The binder covers a largely helical patch on a bacterial phosphinothricin N-acetyltransferase: the exposed face of one helix, the loops at its ends, and part of a short helix near the N-terminus. All structures and outcomes described here come from calculation, and none has been measured at the bench.

Target sequence: MIREATTQDLPEILAIYNHAIVHTTAVYTYDETTLEERQHWFVDKVLAGIPVYVDVRDSKVVGFATYGSFRNWPAYQYTVEHSIYVHPDYQRQGIASRLLTQIEETLKARGYQTVVAGIDAANKGSIALHERHGFKHVGTMKKVGFKFDQWLDLAFYQKQLK

Starting binder: MSADELFEEIIELARELQRYVKNGGDLDELYRIRAKYLVVKRDLEEVIKNIEDEEKRKTYERIYDMFVKGFERVIDREIEKRRRAR

This is the structural model for those sequences.
């Protein structure tokens, strides 16, 4: 079941996020973060009126998603970038697809024009997911990230919501 | 009040303000929200003073700065809108 996150979800959100930091290329940083940093992040989302969604199964958070500004200049106000994370033990169960659908529905209802996704070019699963949701490739930046002693290419995808 | 309880109050109050902004309300309701904000702001200042762990305290100082600047900006804008509409 997808619902908006509460403060009680933050420890499980942190665990999913930290796994993504340590074990994947989904987050372009190196060190695990803290509950207090996720509290700071959550205050920022709530003050901006931006929802954080969780997918909950058997009282466990199995994924979360949100969005944020694409760039911090006023002319970008109708363009956002999303973030979607799935619990490592629950991969390939349609969780990312359900969360992405919820994000798209919310963005449409709120009058956004464009949603952007930055995806590791090697992440064929995420690319396929976004293509199935109607996202289109707009460019790949070569060697812009560095993690796990490797250069990472960042593929940008977008979807027009209107 | 514990840091965890205060954090929950911050979130609840921020959501109350966002509901007010979305649904529109009278100036009395907005002033009640502002009064709650001032209490929470003071409580947060006191909690931060008592955090012994330096890294945790620094993160809460960032939460304080963001809460105060963000909340005051929204409240001030809404008060001005209501005053101009009179």
């Amino acid at each position: 079941m997808i619902r908006e996150a509460t403060t009680q979800d933050l420890p499980e959100i942190l665990a999913i996020y930290n796994h993504a930091i340590v074990h994947t290329t989904a987050v372009y940083t190196y060190d695990e973060t803290t509950l207090e940093e996720r509290q700071h992040w959550f205050v920022d989302k709530v003050l901006a009126g931006i929802p954080v969604y969780v997918d909950v199964r058997d009282s466990k958070v199995v994924g979360f998603a949100t969005y944020g500004s694409f760039r911090n200049w006023p002319a970008y106000q109708y363009t956002v970038e999303h973030s979607i994370y799935v619990h490592p033990d629950y991969q390939r169960q349609g969780i990312a697809s359900r969360l992405l659908t919820q994000i798209e529905e919310t963005l449409k209802a709120r009058g956004y024009q464009t949603v952007v996704a930055g995806i590791d070019a090697a992440n064929k699963g995420s690319i396929a997911l976004h293509e199935r949701h109607g996202f289109k490739h707009v460019g790949t930046m070569k060697k812009v990230g560095f993690k796990f002693d490797q250069w990472l290419d960042l593929a940008f995808y977008q979807k027009q919501l209107k | 009040m514990s840091a965890d309880e205060l954090f929950e109050e911050i979130i609840e109050l921020a959501r109350e303000l966002q509901r007010y902004v979305k649904n529109g309300g009278d100036l009395d309701e907005l002033y009640r929200i502002r009064a709650k904000y001032l209490v929470v702001k003071r409580d947060l200042e006191e909690v931060i003073k008592n955090i012994e762990d330096e890294e945790k305290r620094k993160t809460y100082e960032r939460i304080y700065d963001m809460f105060v600047k963000g909340f005051e900006r929204v409240i001030d804008r809404e008060i001005e809108k209501r005053r101009r509409a009179r």

The main target helix runs from a polar stretch (E36, Q39, H40) into a mostly hydrophobic one (F42, V43, V46, L47), with the acidic D44 alongside and T7 and L10 nearby. The 86-residue binder meets this surface with helix 1 (residues including F7, I10, I11 and A14) and helix 3 (including K56, Y60, I63 and M66). Each step makes replacements in the parent, meaning the best binder so far, and is compared with it.

## Step 1: E8D/I10T/M66K

E8D/I10T/M66K is predicted to be deleterious. In helix 3, the binder's M66 lies against the target's H40, V43 and D44. Lysine forms a salt bridge with D44 but lets go of V43, as does the smaller, polar T10 in helix 1. D8 still hydrogen-bonds to the target's Q8 and adds a bond to T7, while the binder's K56 loses E36. Uncovering V43 may cost more than the new polar contacts return, though the three replacements cannot be judged separately. The parent stays.

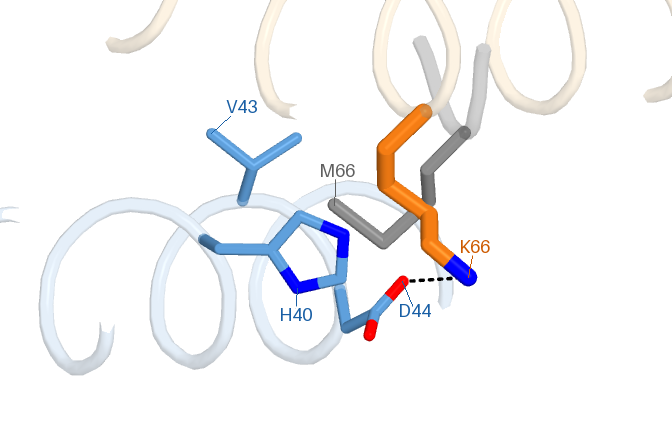
M66K beside the target's H40, V43 and D44, with the old side chain in gray, the new one in orange and target residues in blue. The close-ups each come from a single predicted structure, whose polar contacts are dashed; the discussion ignores those that don't recur across predictions.

## Step 2: Q18F/F67W/F71Y

The calculation disfavors Q18F/F67W/F71Y, and the parent is kept. The binder's Q18 hydrogen-bonds to the backbone of the target's L47. Phenylalanine rests on A48 and G49 but cannot make that bond. W67 reaches the target's V43, V46 and L47, and Y71 keeps the old contact with L47. The pose shifts, however, and the binder's F7 loses the target's T7, L10 and Q39. The added aromatic bulk may gain contact at one end of the site at the expense of the other.

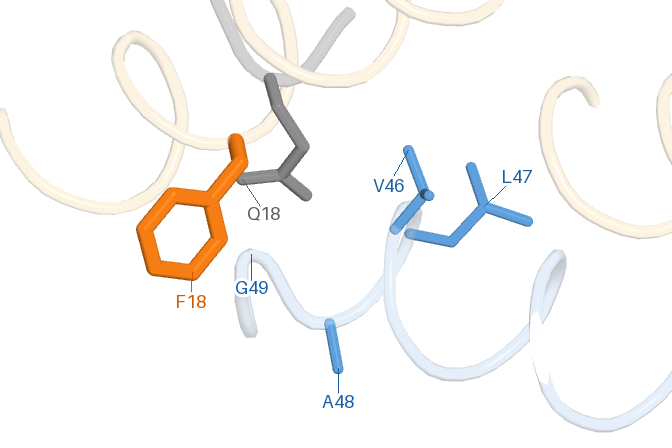
Q18F with the target's V46, L47, A48 and G49.

## Step 3: M66L

M66L is predicted to be beneficial and becomes the parent. Leucine holds on to the target's H40 and V43 and trades D44 for Q39. It is hydrophobic like methionine but less flexible, which may suit it to covering V43. The pose also shifts: the binder's D4, E8 and Q18 pick up the target's Q8, T6 and A48, respectively, while F7 slips off L10, Q39 and V43. With such mixed changes, the contacts explain the gain only in part.

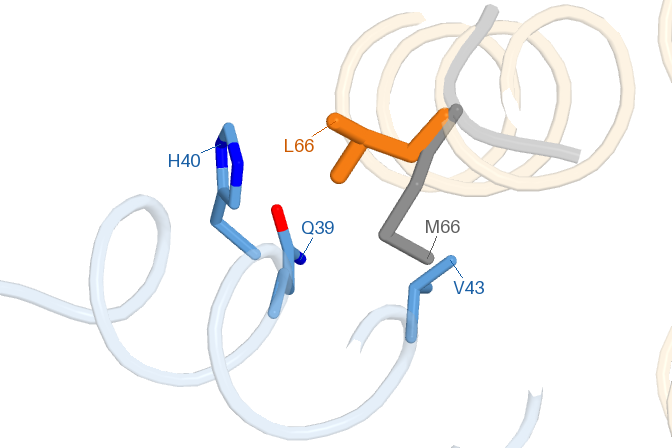
M66L with the target's Q39, H40 and V43, the old binder superimposed on the new pose.

## Step 4: F7Y/A14I/Q18V

F7Y/A14I/Q18V is strongly disfavored by the calculation and is dropped. All three positions lie in helix 1. I14 presses on the target's V46 and L47, which alanine only grazes in this parent, but Y7 makes less contact with the target's T7 than phenylalanine does. V18 retains only G49, giving up A48 and the hydrogen bond to L47. The binder's F71 also leaves L47, and its K22 comes near the like-charged target R110. The lost bond and crowding at position 14 are both plausible causes.

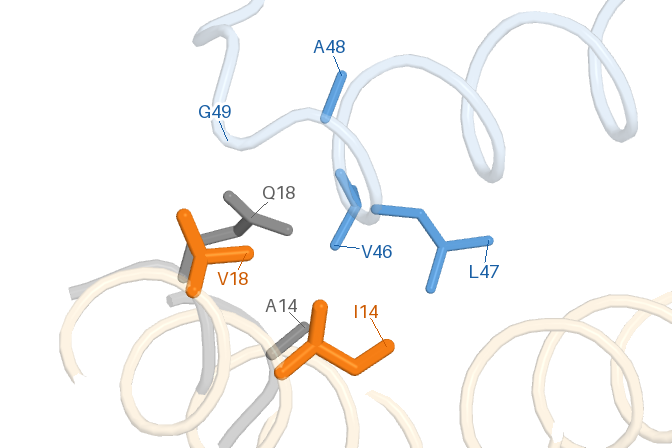
Q18V and A14I with the target's V46, L47, A48 and G49.

## Step 5: R15M

The calculation favors R15M, which is carried forward. In the parent, the binder's R15 forms a salt bridge with the target's E4, whereas methionine settles on V46. The pose shifts again, returning the binder's F7 to the target's L10, Q39 and V43 and undoing the contacts with Q8, T6 and A48 gained in step 3. Exposed salt bridges often contribute little because water competes for both charges, so covering V46 and reseating F7 is probably the better bargain.

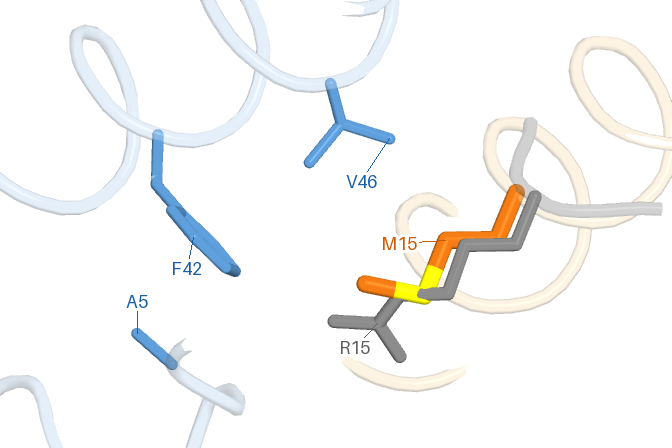
R15M with the target's A5, F42 and V46, the old binder overlaid on the new pose.

## Step 6: K56L

K56L is predicted to be deleterious, so lysine stays. This helix 3 residue lies against the target's E36 and forms a salt bridge with it. Leucine keeps the touch without the charge pairing, and the binder's I63 loses the target's Q39. Unlike M15, the new side chain finds no hydrophobic partner, which probably leaves nothing to pay for the missing bridge.

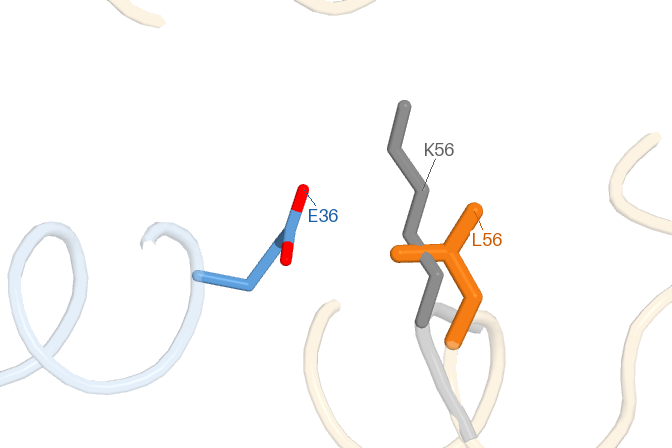
K56L next to the target's E36.

## Step 7: A3S/G70E/V74I

A3S/G70E/V74I is favored by the calculation and gives the new parent. In helix 3, E70 lies against the target's L47, which glycine only brushes, and I74 just reaches the same residue, where valine has no lasting contact. Position 3 makes no consistent target contact as either alanine or serine. Glutamate's methylene groups may help cover L47, and replacing glycine generally steadies a helix, but the credit belongs to the three replacements together.

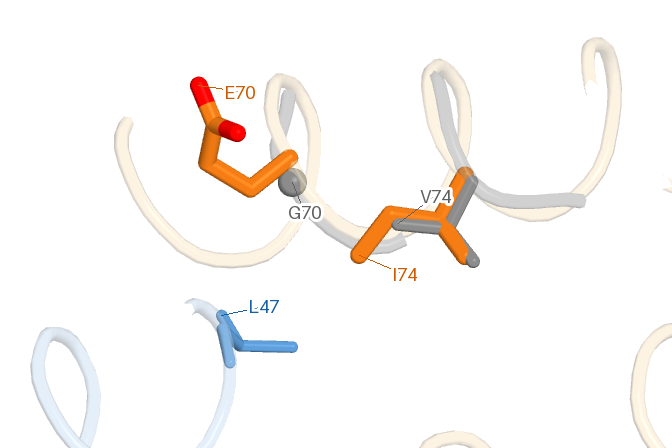
G70E and V74I around the target's L47.

## Step 8: I63V

I63V is predicted to be deleterious and is not kept. The binder's I63 spans the target's Q39 and H40, while valine, one carbon smaller, reaches only H40. The likely cost is looser packing between helix 3 and the target helix. Even polar target residues offer surface for a nonpolar side chain to cover.

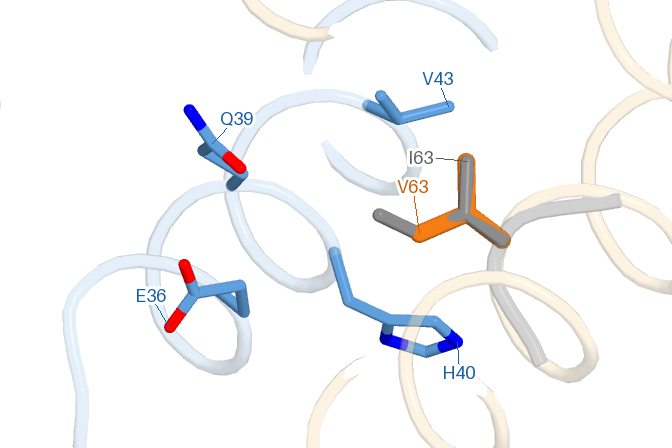
I63V with the target's E36, Q39, H40 and V43.

## Step 9: A14L

The calculation disfavors A14L, leaving the parent unchanged. The binder's A14 sits on the target's V46 and L47, and leucine extends this to V43. The binder's Q18 gains a hydrogen bond to the V46 backbone and L66 reaches L47, but I10 loses V43. The added contacts do not explain the result. A larger side chain may simply crowd a close-fitting spot, a reading that also fits the isoleucine in step 4.

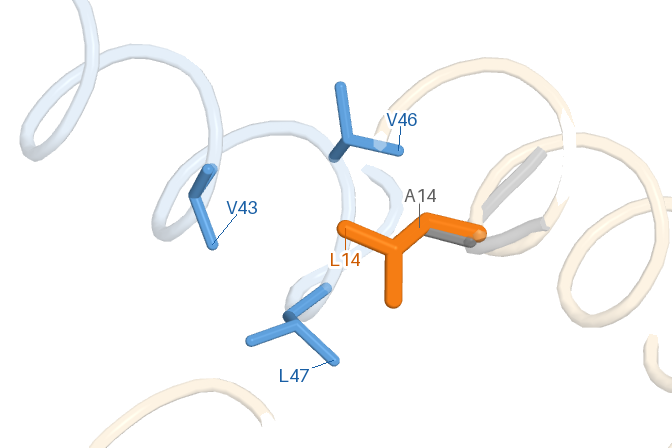
A14L against the target's V43, V46 and L47.

## Step 10: E8Q/I10V/F67Y

E8Q/I10V/F67Y is predicted to be strongly deleterious and is discarded. The binder's Q8 lacks the hydrogen bond that E8 makes to the target's T7, while V10 still touches V43. Y67 hydrogen-bonds to the target's H40 and contacts V43, whereas phenylalanine only skims L47. Further along helix 3, K56 and T59 lose the target's E36, and Y60 switches its hydrogen bond from Q39 to E36. Accommodating the tyrosine may disturb this polar end of the interface, although no replacement is tested alone.

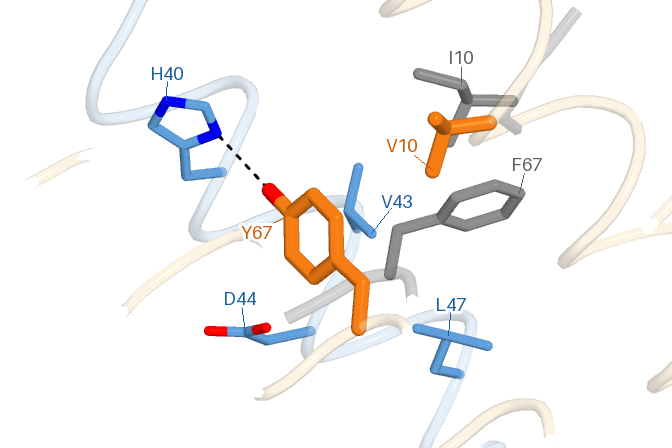
F67Y and I10V with the target's H40, V43, D44 and L47.

## Step 11: L66R

L66R is disfavored by the calculation, and leucine remains. In this parent, L66 covers the target's H40, V43 and D44. Arginine keeps only D44, with which it forms a salt bridge, and the binder's I10 and R62 lose V43 and H40, respectively. This single replacement echoes the lysine of step 1 and suggests that pairing with D44 does not make up for leaving V43.

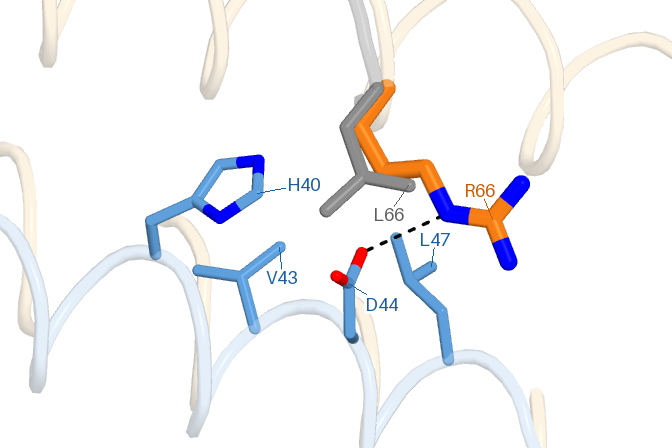
L66R with the target's H40, V43, D44 and L47.

## Step 12: F7D/E55R/R62E

The calculation strongly disfavors F7D/E55R/R62E, so the parent stands. The binder's F7 nestles among the target's T7, L10, Q39, F42 and V43. Aspartate retains only Q39, adding a hydrogen bond to it, and the binder's E8 and I11 lose interactions with T7. In helix 3, E62 has less contact with the target's H40 than arginine does, and position 55 stays at the fringe of T34. Putting a small charged group in a largely hydrophobic site is the likeliest cause, though the charge reversals may contribute.

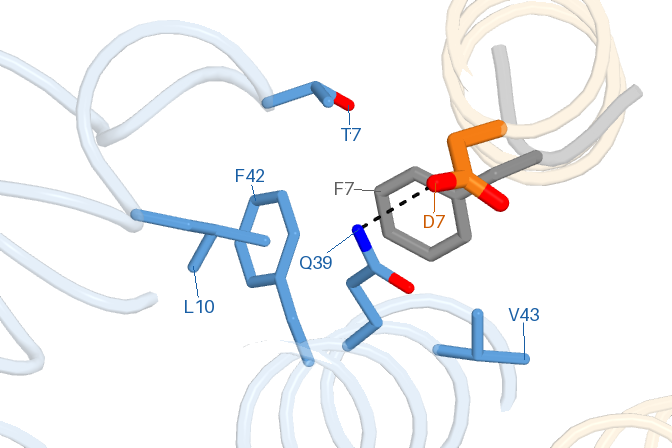
F7D among the target's T7, L10, Q39, F42 and V43.

## Step 13: E70W

E70W is predicted to be strongly deleterious and is set aside. Tryptophan contacts the target's L47, as glutamate does, and adds a hydrogen bond to its backbone. Far from this position, the binder's F7 loses the target's T7, L10 and V43. The binder's S3 and D4 form new hydrogen bonds to E36 and Q39, but D4 also comes close to the like-charged E36. The large ring seems to be accommodated only by displacing helix 1.

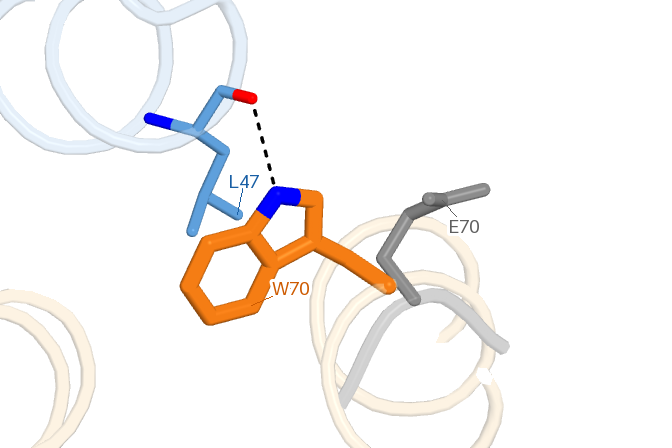
E70W at the target's L47, with the old binder superimposed on the new pose.

## Step 14: I10S/L66G/F67W

I10S/L66G/F67W is heavily disfavored by the calculation and is not adopted. Neither S10 nor G66 stays in contact with the target, so V43 loses both partners, and position 66 no longer covers H40 or D44. W67 rests on the target's L47 and the binder's I63 reaches V43, but A14 and R62 lose V46 and H40. The combination probably hollows out the middle of the interface, and glycine may also weaken helix 3.

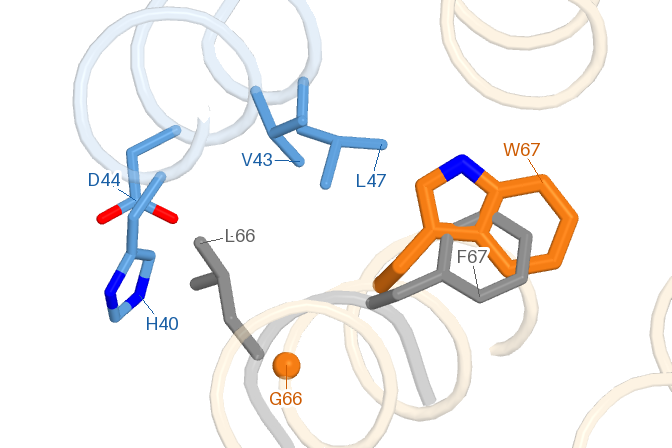
L66G and F67W with the target's H40, V43, D44 and L47.

## Step 15: E70Y

The calculation strongly disfavors E70Y, and glutamate is retained. Tyrosine also lies on the target's L47, but helix 1 changes partners. The binder's F7 leaves the target's T7 and L10 for H40, and I10 moves from V43 to L47. Both aromatic residues tried at position 70 thus unseat F7, suggesting that a bulky ring here is incompatible with the parent's fit.

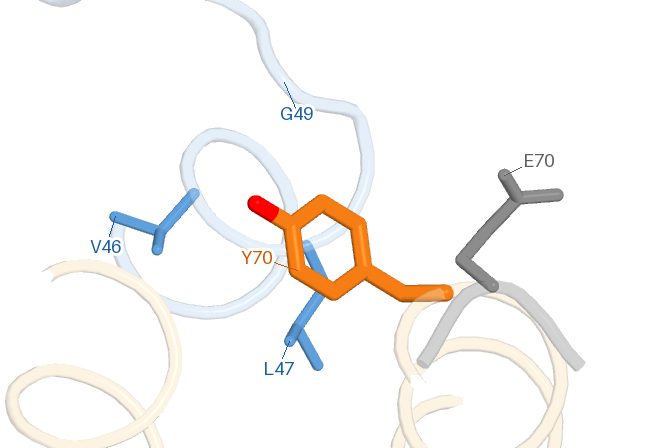
E70Y with the target's V46, L47 and G49, the old binder overlaid on the new pose.

## The final design and what the target wants

The best design is the one from step 7, which carries A3S/R15M/M66L/G70E/V74I. The calculation favors it strongly over the starting binder and models its interface with confidence.

Final binder: MSSDELFEEIIELAMELQRYVKNGGDLDELYRIRAKYLVVKRDLEEVIKNIEDEEKRKTYERIYDLFVKEFERIIDREIEKRRRAR

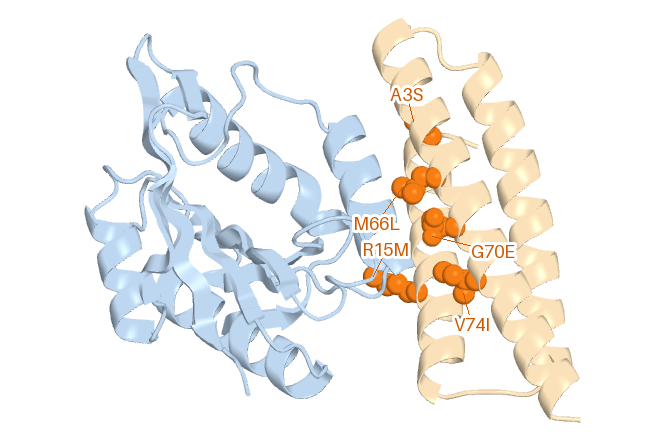
The final complex, with the target in pale blue, the binder in pale orange and side chains that differ from the start as orange spheres.

The predictions favor nonpolar cover over the target's F42, V43, V46 and L47. On helix 1 of the binder, F7 fills the site between the target's T7, L10, Q39, F42 and V43, supported by I10 and I11. Position 14 does better as alanine than as leucine, and methionine at 15 covers V46. On helix 3, the calculation prefers isoleucine to valine at 63, over Q39 and H40, and leucine at 66, over H40 and V43. Glutamate at 70 lies against L47 and is favored together with S3 and I74.

Polar contacts belong around the edges. Lysine is preferred to leucine at binder position 56, facing the target's E36, although the final model shows contact there without a salt bridge. The binder's E8, Q18 and Y60 hydrogen-bond to the target's T7, the L47 backbone and Q39, respectively, but none is tested alone.

The predictions argue against a basic residue at binder position 66 that trades V43 for D44, against aromatic rings at 70 and against extra bulk at 14. Small or polar residues at 7 and 10, and larger aromatics at 67, appear only in disfavored combinations, so the case against them is less direct. In these models, a new local contact is seldom worth disturbing the packing around the target's V43.